Interviewer: The target is a HigA-family addiction module antidote protein from Eggerthellaceae: MILVSREPVHPGEFLREDYMPELGLTVATLAKRLGVSRQTVNDIVREKRGLSPEMCLRLGRLFGTTPQFWMNMQSKVDIWDSLALHEDEVMAIEPIEIAAIA

The starting antibody Fv is: VH: QVQLVQSGAEVKKPGASVKVSCKASGYTFTDYPMHWVRQAPGQGLEWMGYILPKSGTTKYNEKFKGKATMTSDTSASTAYMELSSLRSDDTAVYYCARRDFWDGVLDYWGQGTTVTVSS VL: DIVMTQSPSTLSASVGDRVTITCKASQSIDDLLAWYQQKPGKAPKLLISDAKKLQSGVPSRFSGSGSGTEFTLTISSLQPDDFATYFCQQADSLPLTFGQGTKLEIK

Backbone model:
Amino acid sequence: MILVSREPVHPGEFLREDYMPELGLTVATLAKRLGVSRQTVNDIVREKRGLSPEMCLRLGRLFGTTPQFWMNMQSKVDIWDSLALHEDEVMAIEPIEIAAIA
Amino acid sequence: QVQLVQSGAEVKKPGASVKVSCKASGYTFTDYPMHWVRQAPGQGLEWMGYILPKSGTTKYNEKFKGKATMTSDTSASTAYMELSSLRSDDTAVYYCARRDFWDGVLDYWGQGTTVTVSS
Amino acid sequence: DIVMTQSPSTLSASVGDRVTITCKASQSIDDLLAWYQQKPGKAPKLLISDAKKLQSGVPSRFSGSGSGTEFTLTISSLQPDDFATYFCQQADSLPLTFGQGTKLEIK
Repeated sequence: MILVSREPVHPGEFLREDYMPELGLTVATLAKRLGVSRQTVNDIVREKRGLSPEMCLRLGRLFGTTPQFWMNMQSKVDIWDSLALHEDEVMAIEPIEIAAIA
Repeated sequence: QVQLVQSGAEVKKPGASVKVSCKASGYTFTDYPMHWVRQAPGQGLEWMGYILPKSGTTKYNEKFKGKATMTSDTSASTAYMELSSLRSDDTAVYYCARRDFWDGVLDYWGQGTTVTVSS
Repeated sequence: DIVMTQSPSTLSASVGDRVTITCKASQSIDDLLAWYQQKPGKAPKLLISDAKKLQSGVPSRFSGSGSGTEFTLTISSLQPDDFATYFCQQADSLPLTFGQGTKLEIK
């Protein structure tokens, strides 16, 4: 089993520290451009709310990325957070040897 | 307490250049864009552009491209704006201002630097 | 560019009067509007963000209203300290643009 070895960058941090300042966006203007509430954007950039698949579509459209770019970043965070809560339970699972599939 | 302190007044002749400084304190300088705004005598406020101190990236109002050059020194928490090839219509007060990340207003302003261009 | 148009350009009023300054945007800016006060020889001071949100330390006699393209700044009972020039500014898009200003003169 491959575990995440270090804490991934949260997509909210990436928006707050990189995308938004580079493009001159604020919480208010990003919310307007995405067609969502300011509270939704605020919660995302404060890392209190994860990205839904719909939000990944909106971000991909707005910034000219794939939605998978945002979704992959969120997935790494979700796995990291789940491991922090459930590591003992996960590590107690005995692996089953699975033959390679051709 | 956020404070922006600008360099003193300048008197220049046409064709010269001037570099205005804006020293920030009371916040993490690299966390906020630094904006520049000018005010010609008896006139309104005009947005000139901004610099991102962390990356050095600049964005200019088209009106001031080629006139203004914005730089920063992160180790000194200081933003700079240089005006080149000065003309009499460059006479104005020049402000630095910090833009709030959440609502996009200019929440803190420097005291202003008067640049006078006369022959 | 979004053009911000203020009216009136100059306003004369007496202490205790209720005054209203208006600001029009050339396209919808939702509530992304700020009001600034500037006294002679001083930098602008932020009074109101988001069209209506009074900044800390700003007297409650100041209020803002409006959305979309039309906005107002109201001073409910004018004080001597309110003699200044007032600017609106849209925070919706770059370039940031200001109204031309309203000079409030107290008689």

Nothing here is measured; all structures and effects on binding are computed predictions.

The first edit is L:L94T, with each chain numbered sequentially, H: and L: marking the heavy and light chains, and target residues unprefixed. L:L94, in CDR-L3, grazes L23 and G24. How does threonine alter recognition of the target?

Designer: Predicted recognition is essentially unchanged, so the start remains the working design. Threonine makes no lasting contact, which suggests the leucine contributes little.

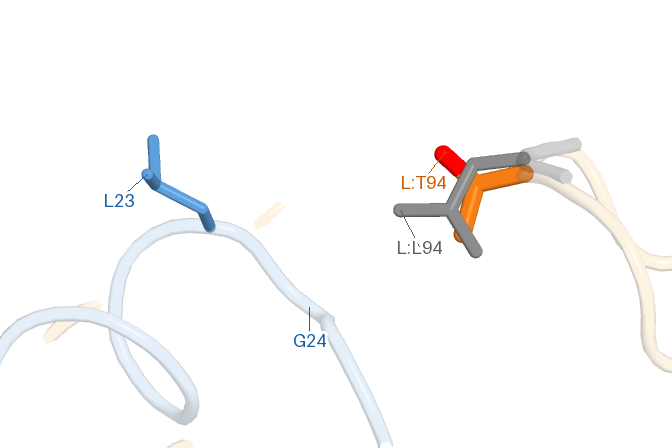
L:L94T beside L23 and G24, with the old side chain gray, the new one orange and target residues blue. Only one of the repeated predictions is pictured each time, with dashes for its possible hydrogen bonds; the description keeps to bonds found in a majority of the models.

Interviewer: H:Y50, in CDR-H2, hydrogen-bonds to the backbone of G24, in a target loop. Is H:Y50S harmful or helpful?

Designer: Harmful, the predictions suggest. No reliable pose emerges, but serine is probably too short to place its hydroxyl where tyrosine does.

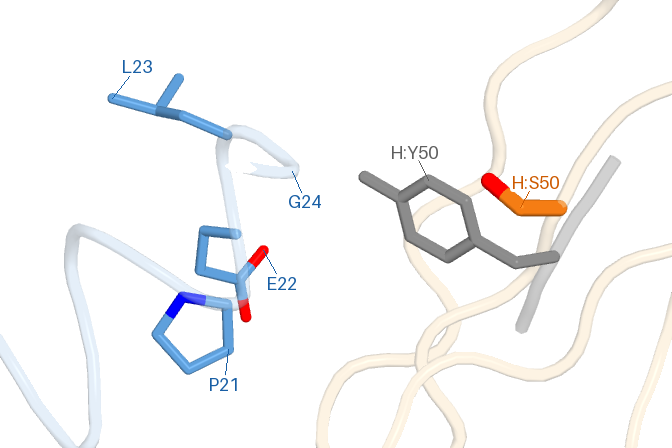
H:Y50S beside target residues P21, E22, L23 and G24.

Interviewer: L:D92, in CDR-L3, forms a salt bridge with K32 on a target helix. Should L:D92Q be considered a downgrade from the working design?

Designer: Yes, a large predicted downgrade, with no dependable pose. Glutamine can hydrogen-bond, but the lysine likely needs a negative partner here.

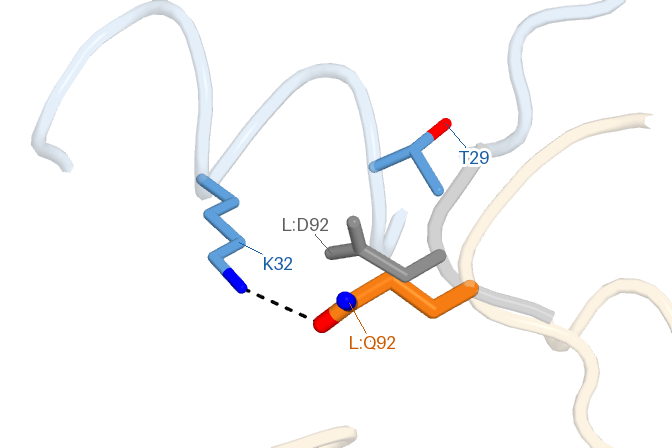
L:D92Q near target residues T29 and K32.

Interviewer: H:G104, in CDR-H3, just brushes T26. What does H:G104K do to recognition?

Designer: Modelled recognition worsens sharply, and the binder's placement becomes uncertain. A long, charged side chain may not fit, or the loop may need glycine's backbone freedom.

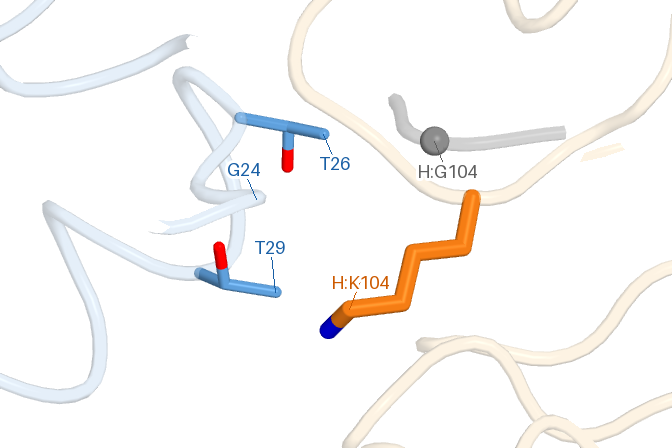
H:G104K laid onto the earlier design's pose, with target residues G24, T26 and T29.

Interviewer: H:S55, in CDR-H2, hydrogen-bonds to E22, while L:L94 skims L23 and G24. Does H:S55G/L:L94K hurt or help?

Designer: It is predicted to hurt badly, leaving no trustworthy pose. Glycine removes a hydroxyl and lysine adds charge near the target's loop; either could be responsible.

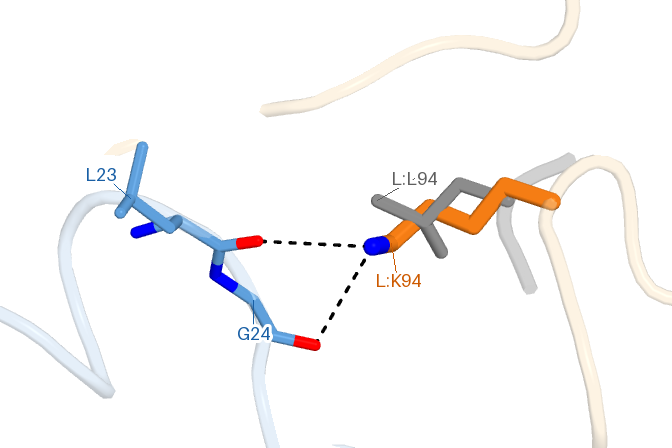
The L:L94K edit beside target residues L23 and G24.

Interviewer: L:L94F puts an aromatic ring at that same marginal contact with L23 and G24. Is this variant a downgrade?

Designer: No, essentially a lateral move in the predictions, and it is not kept. The ring rests against G24, apparently without much benefit.

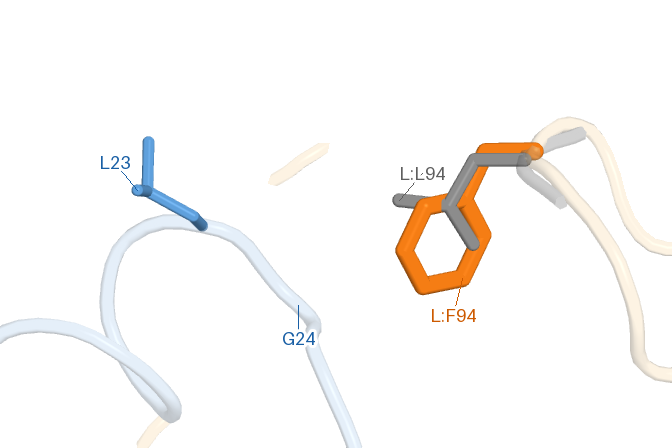
L:L94F beside target residues L23 and G24.

Interviewer: H:W102, in CDR-H3, lies against V27, N42, V45 and R46, and its backbone hydrogen-bonds to those of V27 and A28. How does H:W102D alter recognition?

Designer: Predicted recognition improves, and this becomes the working design. Aspartate keeps the backbone bonds and gives up the packing, so the large ring seems dispensable. Negative charge may suit a surface bearing R38 and R46, but no new salt bridge appears, and the contacts do not explain the gain.

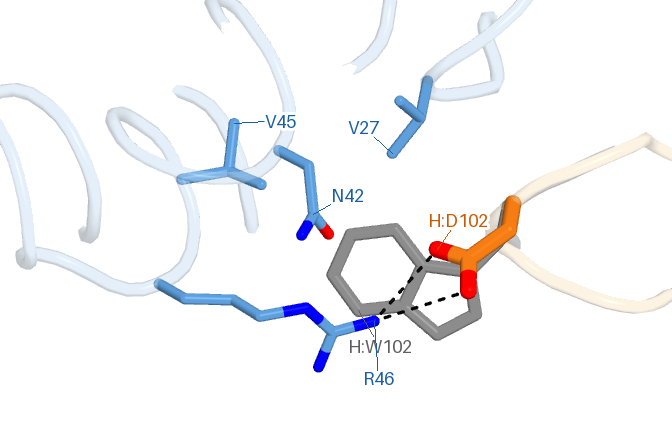
H:W102D with target residues V27, N42, V45 and R46.

Interviewer: H:Y50 now hydrogen-bonds to the backbones of P21 and G24, and H:R99, in CDR-H3, to that of G24. Is H:Y50S/H:R99T harmful or helpful?

Designer: Very harmful, as computed, and no clear pose forms. Both replacements probably fall short of the target's backbone. H:Y50S was already unfavorable alone, so the share due to H:R99T is unclear.

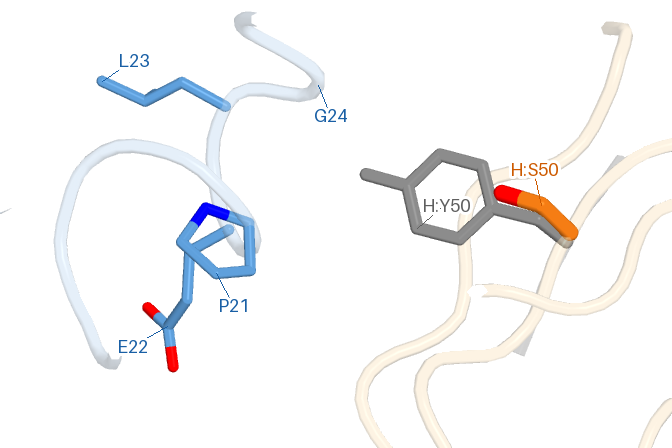
H:Y50S, with the variant laid onto the earlier design's pose, near target residues P21 through G24.

Interviewer: In CDR-L1, L:I29 grazes K32, while L:D30 sits against it and forms a salt bridge. Should we count L:I29W/L:D30Q as a downgrade?

Designer: Yes, a steep one by prediction, without a reliable pose. Losing the charge beside K32 is a plausible cause, though bulky tryptophan could also distort the binder's loop.

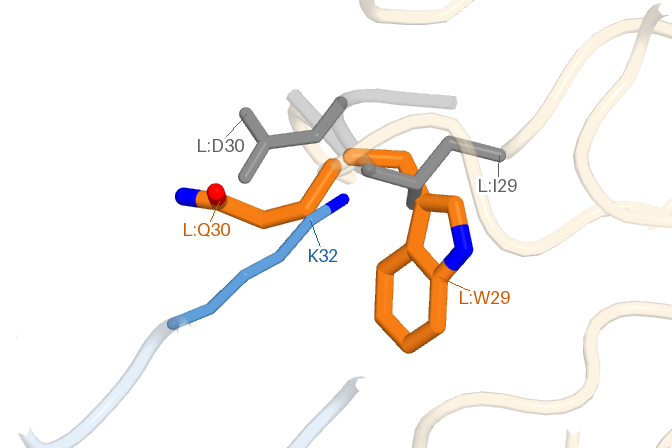
L:I29W/L:D30Q beside target residue K32.

Interviewer: L:D92I replaces the other aspartate paired with K32. How does recognition respond?

Designer: It is expected to worsen greatly, and the pose is unresolved. Polar glutamine and nonpolar isoleucine fare alike here, pointing to the missing charge.

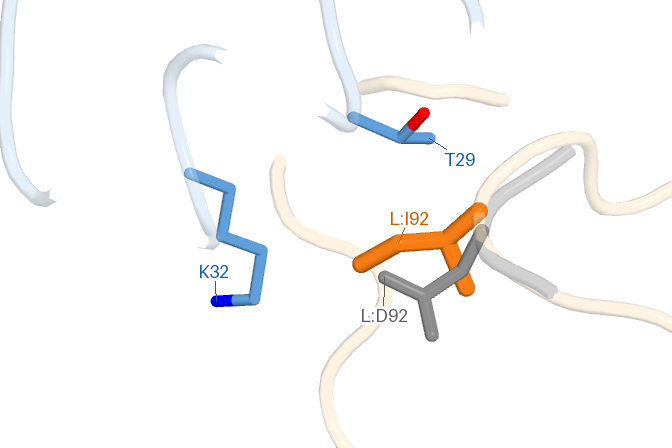
L:D92I near target residues T29 and K32.

Interviewer: H:R99 bonds to the G24 backbone, whereas H:L106, also in CDR-H3, has no consistent target contact. Does H:R99A/H:L106F help or harm?

Designer: The predictions indicate severe harm and give no firm pose. Alanine cannot replace arginine's hydrogen bond, and phenylalanine might disturb the binder's own packing. Their effects cannot be separated.

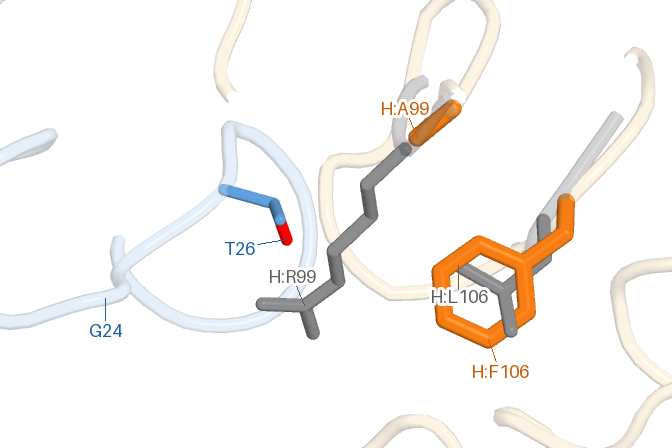
H:R99A/H:L106F laid onto the earlier design's pose, with target residues G24 and T26.

Interviewer: H:T58, in CDR-H2, makes no lasting contact with the target. Is H:T58A a step down?

Designer: No, a predicted step up, and it joins H:W102D in the working design. Alanine makes no steady contact either, but neighboring H:K59 gains a salt bridge with E22. The effect may be indirect, through a small adjustment of the loop.

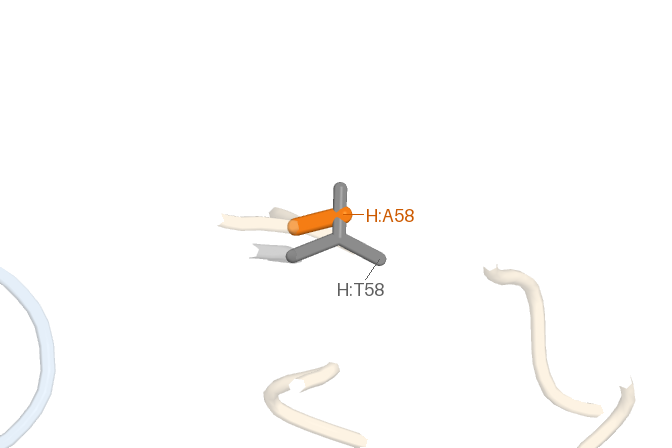
H:T58A, with no target residue close enough to be drawn.

Interviewer: L:L94 still only brushes L23 and G24. How does L:L94Y change recognition?

Designer: Modelled recognition becomes far worse. Tyrosine rests against G24, and H:Y50 loses its hydrogen bond to that residue. Phenylalanine was tolerated, so the extra hydroxyl may be interfering, although that comparison comes from an earlier working design.

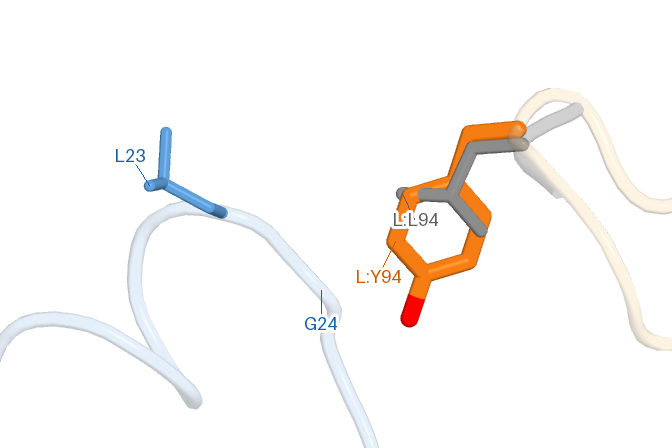
L:L94Y beside target residues L23 and G24.

Interviewer: In CDR-H2, H:L52 lies against P21 and E22, and H:S55 now only grazes E22. Is H:L52V/H:S55Y harmful or helpful?

Designer: Neither, by prediction, so the working design stands. Valine keeps only the P21 contact, while tyrosine leans on E17 and hydrogen-bonds to its backbone and to D18. Gains and losses may cancel.

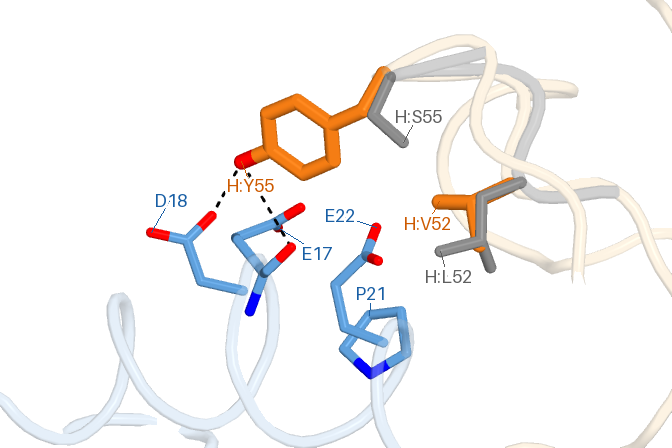
H:L52V/H:S55Y with target residues E17, D18, P21 and E22.

Interviewer: H:K59 presses against E22 and forms that salt bridge. Would H:K59Q be a downgrade?

Designer: No, it is computed as a sideways move, and lysine stays. Glutamine scarcely reaches E22, suggesting that the bridge matters little and may not explain the benefit of H:T58A.

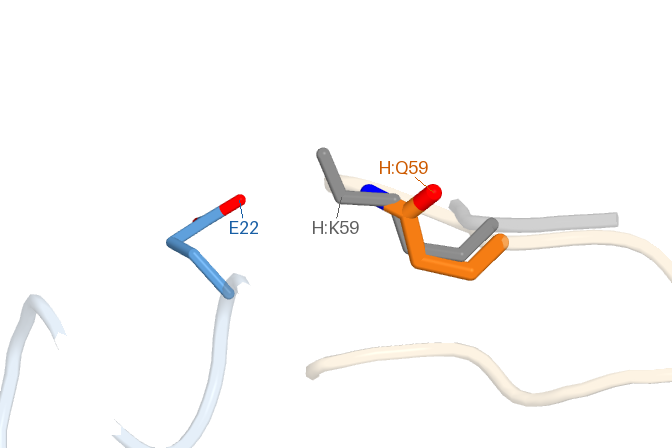
H:K59Q beside target residue E22.

Interviewer: L:D92F swaps the aspartate that pairs with K32 for an aromatic residue. What happens to recognition?

Designer: Predicted recognition worsens. Phenylalanine only skims T29 and K32. Elsewhere, the H:D102 backbone gains a hydrogen bond to T26 and L:L32 settles against A28, but these apparently cannot make up for the salt bridge.

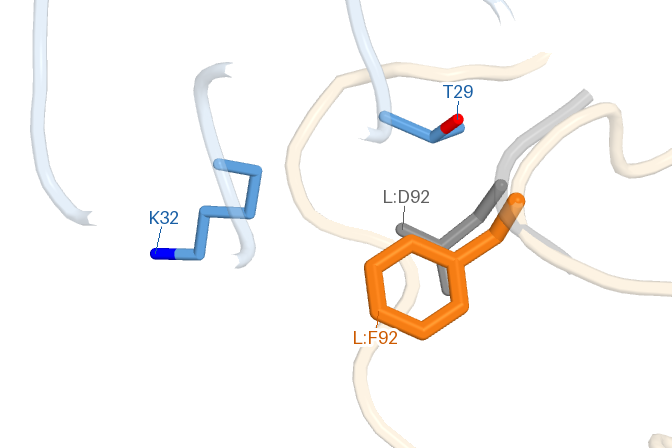
L:D92F near target residues T29 and K32.

Interviewer: H:F101, in CDR-H3, nestles against R16, M20 and V27 and shares a backbone hydrogen bond with V27. L:D30 touches and salt-bridges K32. Does H:F101L/L:D30A hurt or help?

Designer: It hurts, according to the predictions. Leucine retains only the backbone bond, and alanine touches K32 without pairing charges. H:L52 also loses contact with E22, while the H:D102 backbone gains a bond to T26. Lost aromatic packing, lost charge or both could explain the decline.

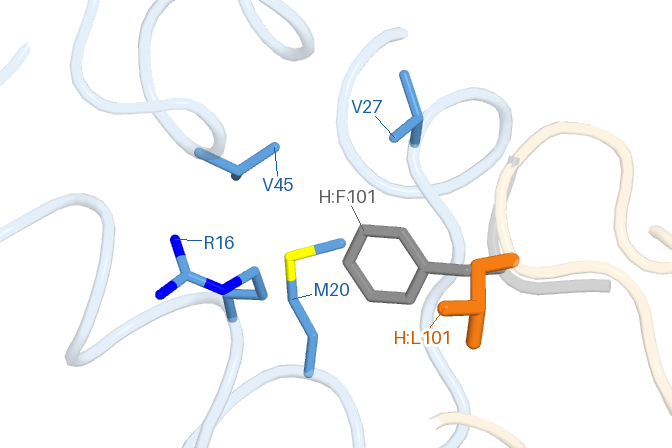
The H:F101L edit with target residues R16, M20, V27 and V45.

Interviewer: H:P33, in CDR-H1, has no consistent target contact, and H:L52 rests on P21 and E22. Should H:P33N/H:L52V be considered a downgrade?

Designer: No, a predicted upgrade, and both edits enter the working design. Asparagine sits against P21 and hydrogen-bonds to its backbone, while valine keeps both contacts. H:Y50 trades its bond to the P21 backbone for one to the E22 backbone, H:S55 regains its bond to E22, and H:K59 loses its salt bridge. Asparagine offers a hydrogen-bond donor that proline lacks, and valine may make room for it, but neither edit appears alone.

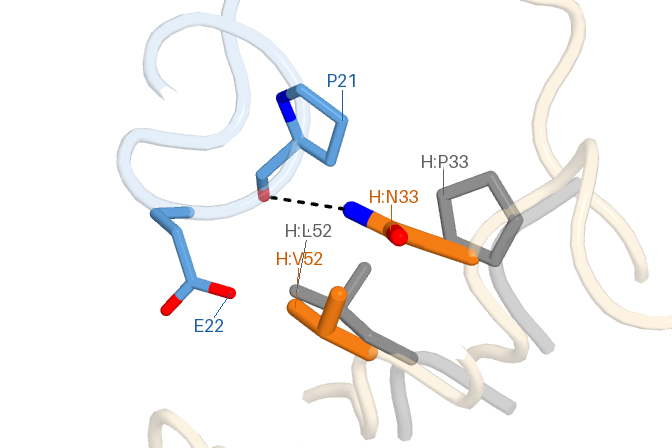
H:P33N/H:L52V beside target residues P21 and E22.

Interviewer: Which design is best overall?

Designer: The one carrying H:P33N/H:L52V/H:T58A/H:W102D, with the light chain unchanged. It is predicted to be far better than the start, with a confidently modelled interface: VH: QVQLVQSGAEVKKPGASVKVSCKASGYTFTDYNMHWVRQAPGQGLEWMGYIVPKSGTAKYNEKFKGKATMTSDTSASTAYMELSSLRSDDTAVYYCARRDFDDGVLDYWGQGTTVTVSS VL: DIVMTQSPSTLSASVGDRVTITCKASQSIDDLLAWYQQKPGKAPKLLISDAKKLQSGVPSRFSGSGSGTEFTLTISSLQPDDFATYFCQQADSLPLTFGQGTKLEIK

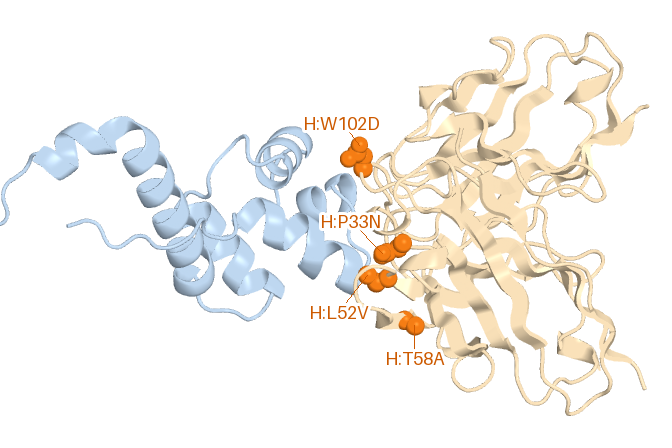
The whole final complex, with the target pale blue, the binder pale orange and side chains that differ from the start as orange spheres.

Interviewer: What does this target want from a binder?

Designer: The predictions favor acidic light-chain residues facing K32. The clearest case is L:D92, where every replacement tried does worse; support for L:D30 comes from paired edits. L:D31 and L:D50 pair with R38, and H:K54 with E17, though no variant probes them.

Along P21 to G24, they favor side chains that can hydrogen-bond to the target's backbone: tyrosine at H:50 and, on evidence from paired edits, arginine at H:99 and asparagine at H:33. Nearby, the favored design has aliphatic packing at H:52, small hydroxyl side chains at H:55 and H:57 for E22, and alanine at H:58.

In CDR-H3, they favor keeping the backbone bonds to V27 and A28, with aspartate over tryptophan at H:102 and probably an aromatic ring at H:101 against R16, M20 and V27.

They argue against neutralizing the partners of K32, shortening the side chains that reach the G24 backbone, and placing lysine at H:104 or tyrosine at L:94. An added contact alone is no assurance of better predicted binding.